Substitutions in a minibinder against a Burkholderiales lipocalin-like protein

The binder covers a stretch of β-sheet and its adjoining loops on a lipocalin-like domain-containing protein from Burkholderiales. The middle of this surface is largely nonpolar, with charged and polar side chains around it. The 93-residue minibinder meets it mainly with three strands of its own.

Target sequence: MLMMAFASSANADQNLLGQWKSDSDISMRFNTERAKLDSKTALFLSQVMGHMTLTFTADAMTSELPDLETRTQEGRKRPLTGFRETHPYCVLGVASDSVAVKTVAAVTGRDTIIVYNFIGPDMLWVYAGGEDNSQSLHLREYYVRVKDVPQPETPKSAQP

Starting binder: MPLSLEELARLAEEAAREFEASGLVRRAFVARYGSAILVIFVFEDGRVYGLRLDESYSREDFRRFAEALRERVRARNLPITIADPSTFEARRI

The two are predicted to dock like this:
């Protein structure tokens, strides 16, 4: 029996709130099948996808990537420095299964538009490729909702 | 200066022709951001492209553009959903 437990279309922007963790298996399944990756690129992405955390509050989005130790096909270590970026965002549009958001890209400091595409209440994906017209680079990163998120320590109460 | 109704219709026609030529657009959002109208194309593969119309527009101009665009998408029999007009204003959650 299929339950229609999807988040309602009227609340797609509300569905964005909370914490989301990248999923390597789901992302790489799409990317290796659909994005026509060469083996070098596939190896790199398999080591990076799965580590990003996105956190949406009513006021801001935080993107968090830990430091990673990736390896080349030859086995050489290639460290990737992580980051934690927090930026305001605003909702540009809401559809039944997606939300268009305007925010500041962490790397460039420029306004960007991101569309979050929902698959039910607990999964979303974003386009992870560039804006060029190459059909061979249609990367996606799939995220799964993190349930039972620990509340962040409300104040940084190191103040005596 | 706000555009006439004729100019808004012309812009909606241009946007609809871009949708038709692409063949891969699955959804568009029409949003007001500051004094601009944003038309945000979402392709079937997930790519996102924004068209910015930088004229100063009233709320009524914005609604008329979105309806004109929706009419033209329908008239061209394009399989594209234009998002609910209630999302015309950029907003925080």
């Amino acid at each position: 029996m299929l339950m229609m437990a999807f988040a309602s279309s009227a609340n797609a922007d509300q569905n964005l709130l909370g914490q989301w963790k990248s999923d390597s298996d789901i992302s790489m399944r799409f990317n290796t099948e659909r994005a026509k990756l060469d083996s070098k690129t596939a190896l790199f992405l398999s080591q990076v996808m799965g580590h990003m955390t996105l956190t949406f509050t009513a006021d801001a989005m935080t993107s968090e990537l830990p430091d990673l130790e990736t390896r080349t096909q030859e086995g050489r270590k290639r460290p990737l420095t992580g980051f934690r970026e927090t930026h305001p965002y605003c909702v540009l549009g809401v559809a039944s299964d997606s939300v268009a958001v305007k925010t500041v890209a962490a790397v460039t400091g420029r306004d960007t538009i991101i569309v979050y595409n929902f698959i039910g209440p607990d999964m979303l994906w974003v386009y992870a490729g560039g804006e060029d017209n190459s059909q061979s680079l249609h990367l996606r990163e799939y995220y799964v909702r993190v349930k039972d998120v620990p509340q962040p320590e409300t104040p940084k109460s190191a103040q005596p | 200066m706000p555009l006439s109704l004729e100019e808004l219709a012309r812009l909606a026609e241009e946007a609809a022709r871009e949708f038709e030529a692409s063949g891969l657009v699955r959804r568009a959002f029409v949003a007001r951001y500051g004094s601009a109208i944003l038309v945000i194309f979402v392709f079937e593969d997930g790519r996102v492209y924004g068209l910015r119309l930088d004229e100063s527009y009233s709320r009524e101009d914005f609604r008329r553009f979105a309806e004109a665009l929706r009419e033209r998408v329908r008239a061209r029999n394009l399989p594209i959903t234009i998002a609910d007009p209630s999302t015309f204003e950029a907003r925080r959650i």

All structures and outcomes here are computed predictions, assessed at the interface, and none is measured. Each step is compared with the parent sequence, the best design up to that point, which changes only when a substitution is said to be carried forward.

1. With phenylalanine in place of binder Ile40 and lysine in place of Val48, the binder's hold is predicted to loosen greatly. Ile40 packs against target Leu92 and Ile113, and Val48 against Ile113 and Val115. The variant cannot be placed reliably. Added bulk or a charge on this nonpolar patch could each be responsible.

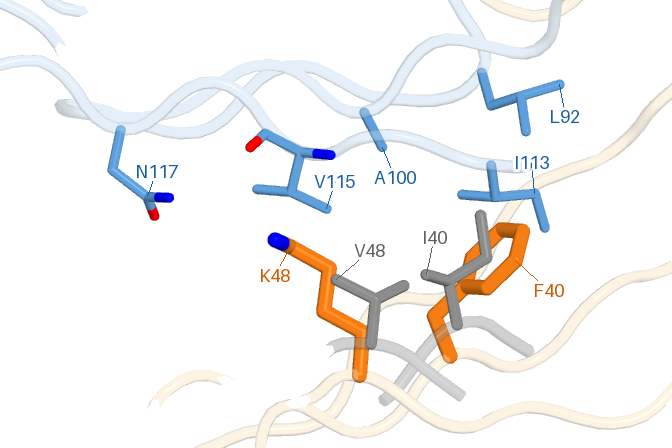
Phenylalanine in place of Ile40 and lysine in place of Val48, laid onto the parent's pose near Leu92, Ile113 and Val115, with old side chains gray, new ones orange and target residues blue. The close-ups each come from a single predicted structure, whose polar contacts are dashed; a bond that most other predictions lack is treated as absent in the text.

2. Applied to the parent sequence, alanine in place of Val48 is expected to disfavor binding. The binder's position again becomes uncertain. Alanine is nonpolar but short, and probably cannot fill the space that valine occupies against target Ile113 and Val115.

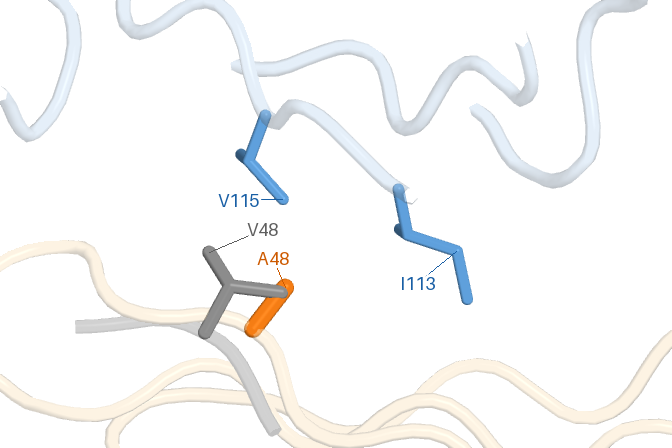
Alanine in place of Val48, beside target Ile113 and Val115.

3. With tyrosine in place of Arg27, predicted binding suffers. The arginine, on the binder's first strand, lies against target Ala95 and forms a salt bridge with Asp97. No dependable pose emerges for the variant, and a neutral ring could not replace that charge pair.

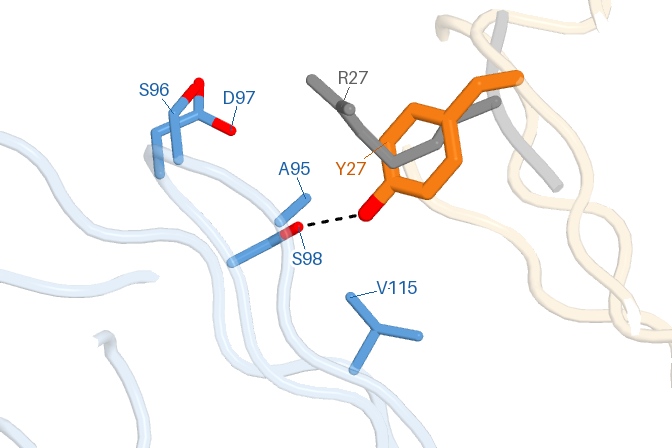
Tyrosine in place of Arg27, near target Ala95 and Asp97.

4. Lysine in place of Arg27, together with leucine in place of Glu89, is computed to be very unfavorable. Glu89, in a loop, only grazes target Val91, and the new contacts cannot be trusted. Lysine keeps the charge, so arginine's reach and forked tip may matter, but the leucine could also be at fault.

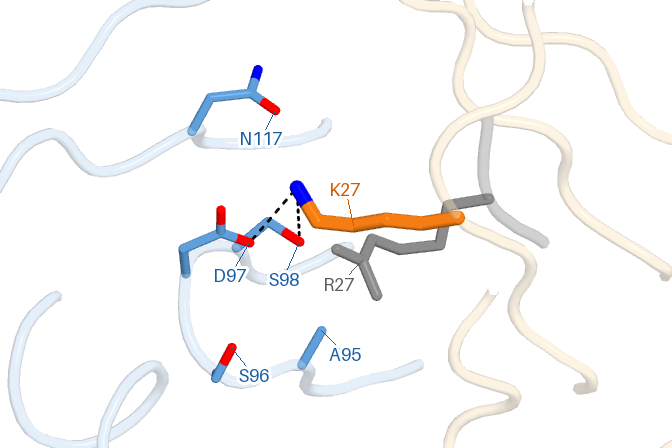
Lysine in place of Arg27, near target Ala95 and Asp97.

5. Given tyrosine in place of Arg47 and glutamine in place of Glu89, the modelled hold tightens greatly. On the third strand, Arg47 packs against target Tyr127 and His138, whereas tyrosine lies against Tyr127 and Glu131. Gln89 has no lasting contact, the binder shifts, and its Asp45 loses a hydrogen bond to His138. The new ring is a plausible cause, but this step cannot divide the credit. Both substitutions are carried forward.

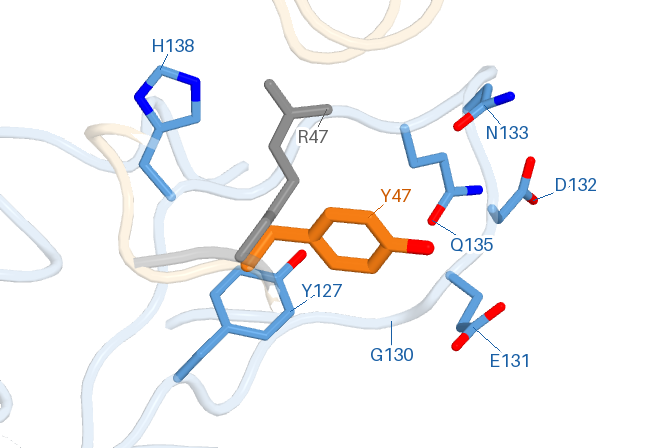
Tyrosine in place of Arg47, near target Tyr127, Glu131 and His138.

6. Aspartate in place of Tyr33 favors binding in the prediction. The first-strand tyrosine merely packs against target Lys102, while aspartate forms a salt bridge with it. The binder moves, and Asp45 regains its hydrogen bond to His138. These gains apparently outweigh the like charge of nearby target Asp111. Asp33 is carried forward.

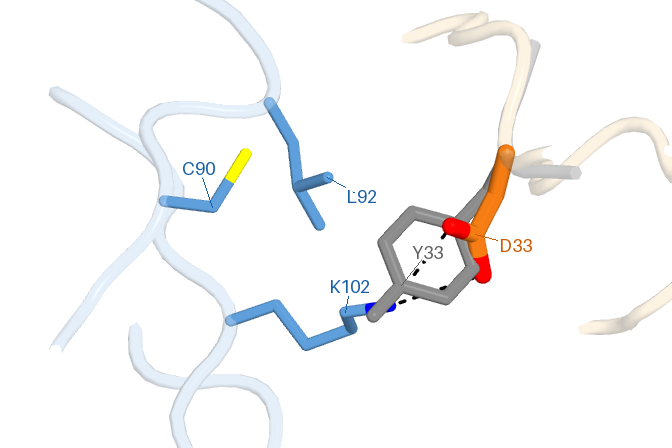
Aspartate in place of Tyr33, near target Cys90, Leu92 and Lys102.

7. With arginine in place of Tyr47 and leucine in place of Arg76, predicted binding declines. Arg47 packs on and hydrogen-bonds to target Tyr127 in a shifted pose, but lacks tyrosine's packing and hydrogen bond with Glu131. Leucine gives up the loop arginine's hydrogen bonds to Tyr127 and the Gly130 backbone, and its salt bridge with Asp132. Either loss could explain the result.

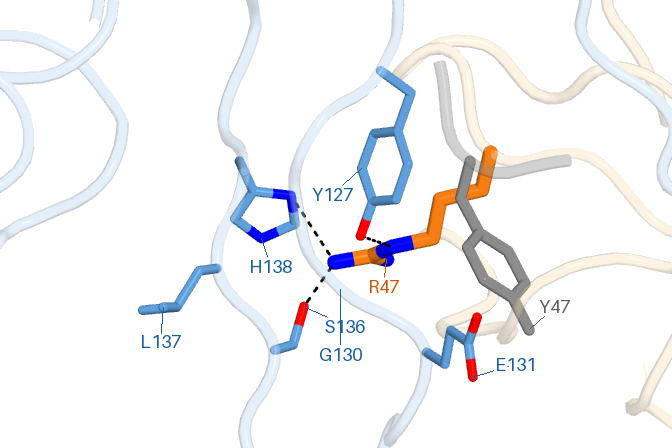
Arginine in place of Tyr47, near target Tyr127, Glu131 and His138.

8. Histidine in place of Val42 is predicted to be strongly unfavorable. Both residues pack against target Val115 from the second strand, and histidine adds a hydrogen bond to Asn117. However, the binder shifts, its Arg26 loses a bond to that same asparagine, and Tyr47 no longer packs on Glu131. The larger, polar ring seems to cost more contacts than it supplies.

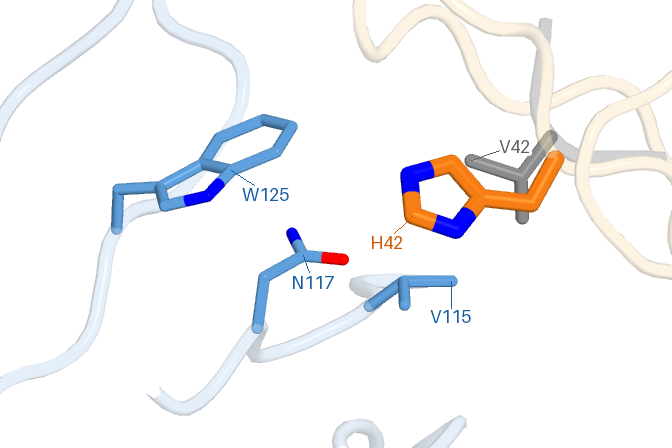
Histidine in place of Val42, near target Val115, Asn117 and Trp125.

9. With proline in place of both Phe29 and Pro85's neighbor-free loop position changed to leucine, the hold is expected to loosen sharply. Phe29 covers target Gly93, Val94, Ala95 and Ala100, a shallow patch well suited to a flat ring, while Pro85 makes no steady contact. The variant has no trustworthy placement. Proline at 29 is the likelier cause, since it removes the ring and tends to disrupt a strand, but it is not tested alone.

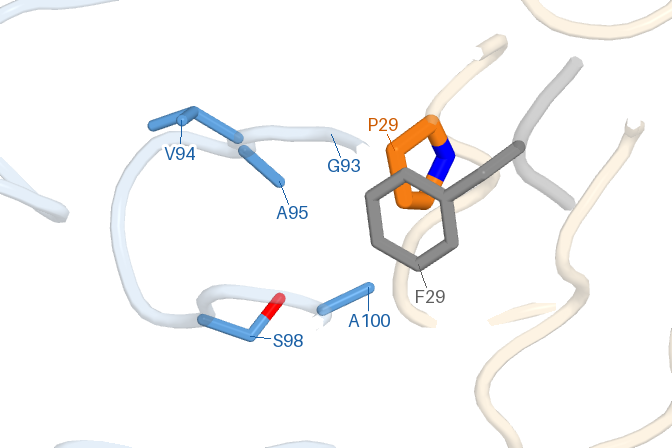
Proline in place of Phe29, near target Gly93, Val94, Ala95 and Ala100.

10. Applied to the parent sequence, leucine in place of Val73 favors modelled binding. The position lies in the binder's second helix, and neither residue touches the target consistently. The pose changes, but direct contacts do not explain the gain. Leu73 is carried forward.

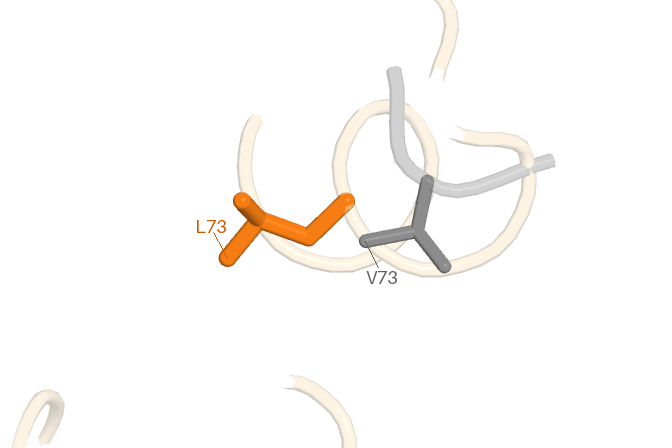
Leucine in place of Val73, with the old binder laid onto the new pose and no target residue close enough to draw.

11. With valine in place of Gly50, predicted binding is about the same. Valine reaches target Ile113 from the third strand, where glycine has no stable contact, but binder Leu38 loses its packing on Leu92. One nonpolar contact seems to be traded for another, and Gly50 stays.

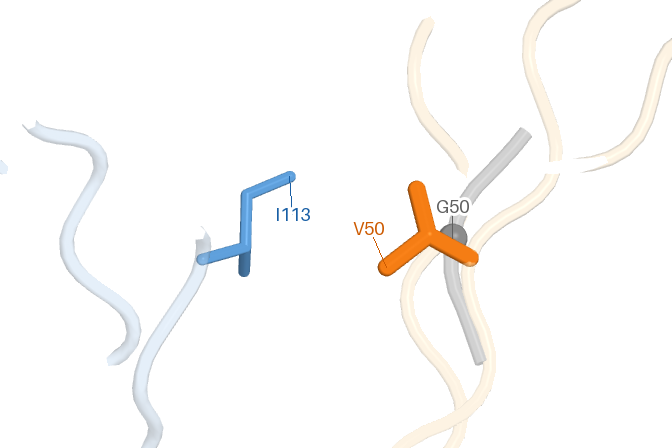
Valine in place of Gly50, beside target Ile113.

12. Glutamine in place of Asp33 is computed to be highly unfavorable. In a shifted pose, glutamine packs against target Lys102 and hydrogen-bonds to it, but the salt bridge is gone. Since neutral tyrosine also does less well than aspartate, the negative charge is probably what counts.

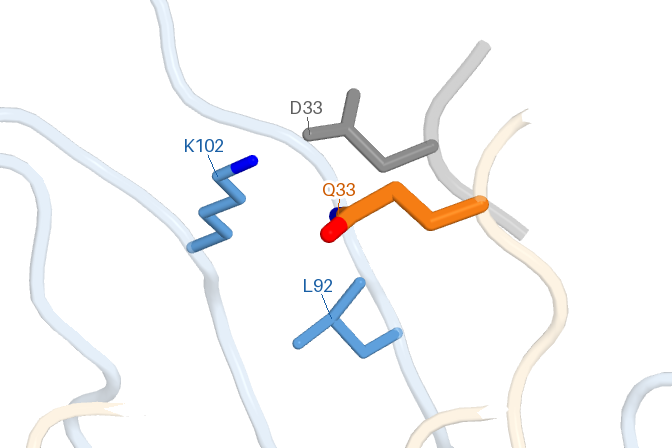
Glutamine in place of Asp33, near target Leu92 and Lys102.

13. Once histidine is in place of Thr87, the predicted hold loosens considerably. Neither residue engages the target steadily from this loop. The binder repositions, so that Asp33 gains packing on target Lys102 and Val42 loses Val115. The effect appears indirect, and may reflect that lost nonpolar contact.

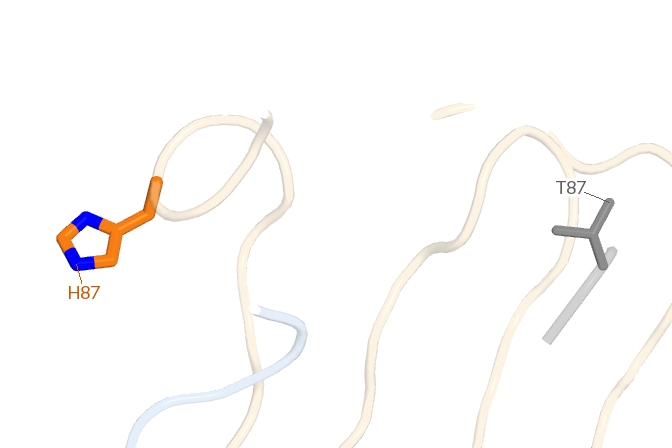
Histidine in place of Thr87, with the old binder laid onto the new pose and no target residue near enough to show.

14. Serine in place of Arg76 is expected to disfavor binding. In the current parent sequence, the arginine only brushes target Asn133 and Ser136. Serine makes no regular contact, and the pose moves. So light a contact does not fully explain the loss, though a long positive side chain may suit this acidic target loop.

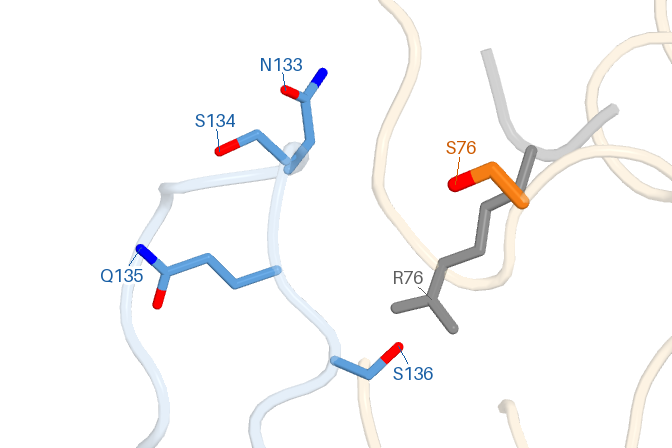
Serine in place of Arg76, near target Asn133 and Ser136.

15. With phenylalanine in place of Tyr47, modelled binding suffers. The ring still packs on target Tyr127, but the hydrogen bond to the Glu131 backbone disappears and the binder shifts. The two side chains differ only by a hydroxyl, which suggests that this bond is worth keeping.

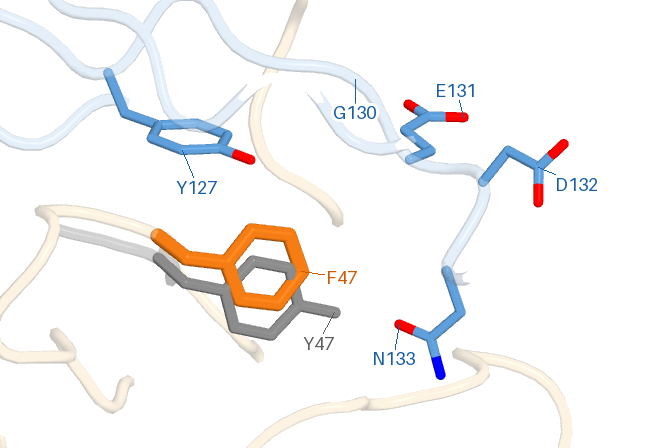
Phenylalanine in place of Tyr47, near target Tyr127 and Glu131.

16. Asparagine in place of Arg76 is unfavorable for predicted binding. The light contact with target Asn133 and Ser136 is lost as the pose changes. As with serine, a shorter neutral side chain fails to substitute, perhaps for want of reach or charge.

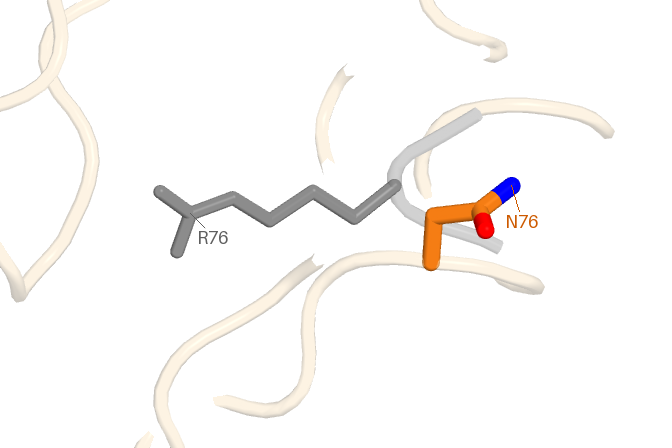
Asparagine in place of Arg76, with the old binder laid onto the new pose and no target residue within drawing range.

17. With arginine in place of both Pro2 and Tyr47, the hold is predicted to loosen markedly. Position 2 has no persistent contact before or after. Arg47 keeps the packing on target Tyr127 but lacks the bond to the Glu131 backbone, and binder Phe88 comes to rest on Gly93 as the pose shifts. The missing bond fits step 15, although Arg2 may contribute.

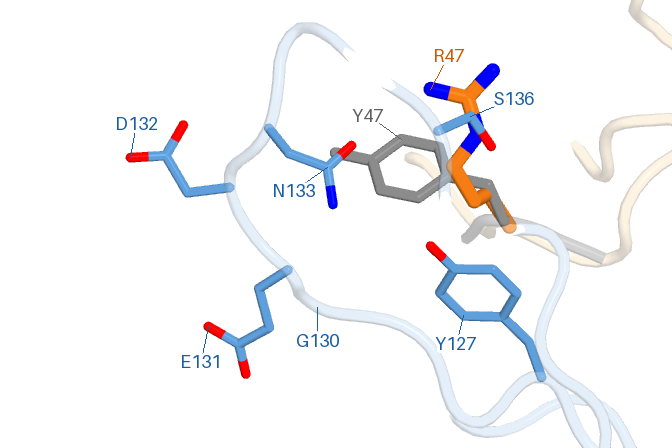
Arginine in place of Tyr47, near target Tyr127, Glu131 and Asp132.

18. Applied together, arginine in place of Tyr47 and histidine in place of Thr87 strongly disfavor computed binding. The pose changes, with Arg47 packing on target Tyr127 and His138 but making no bond to Glu131, and His87 just touching Ser9. His87 alone brings a large loss in step 13, so arginine's share is unclear.

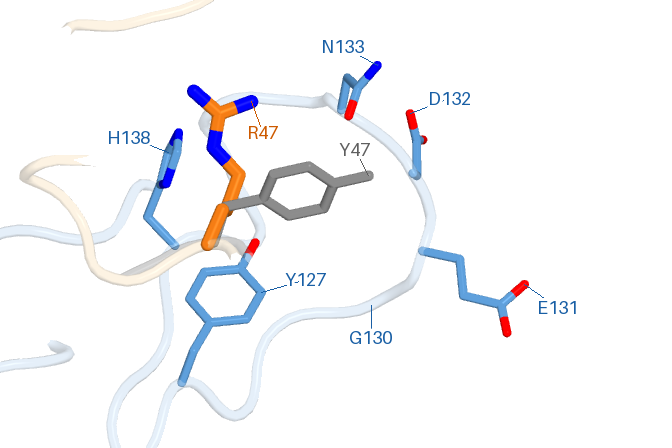
Arginine in place of Tyr47, near target Tyr127, Glu131 and His138.

The best design overall comes from step 10 and carries Asp33, Tyr47, Leu73 and Gln89. It is predicted to bind far better than the starting binder, and its interface is modelled with confidence.

Final binder: MPLSLEELARLAEEAAREFEASGLVRRAFVARDGSAILVIFVFEDGYVYGLRLDESYSREDFRRFAEALRERLRARNLPITIADPSTFQARRI

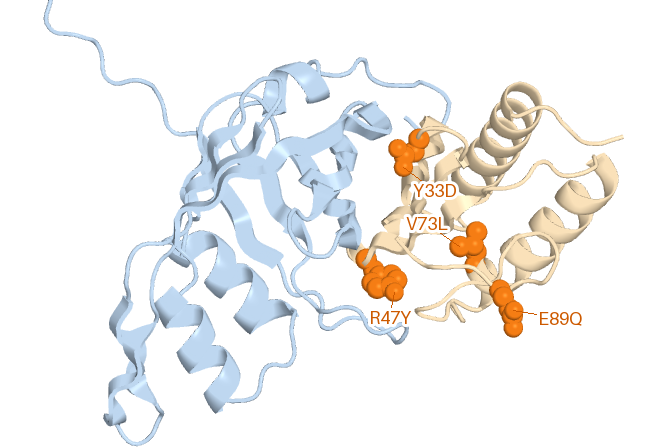
The final complex, with the target pale blue, the binder pale orange and the side chains that differ from the start as orange spheres.

Against this target, the predictions favor a closely fitted nonpolar center. Binder Phe29 covers the shallow patch from Gly93 to Ala100, while Ala31, Leu38, Ile40, Val42 and Val48 cover Leu92, Ile113 and Val115. Valine is preferred to alanine at 48 and to histidine at 42. Added bulk at 40, a charge at 48 and proline at 29 also look risky, though each appears only alongside another substitution.

Around that center, the predictions favor specific polar partners: arginine at 27 for target Asp97, aspartate at 33 for Lys102, and tyrosine at 47, with its ring on Tyr127 and its hydroxyl available to the Glu131 backbone. Arg26 adds a hydrogen bond to Asn117. Away from the main contacts, they favor leucine at 73, arginine at 76 and threonine over histidine at 87. They argue against neutralizing the salt bridges, and against adding a contact that displaces existing ones.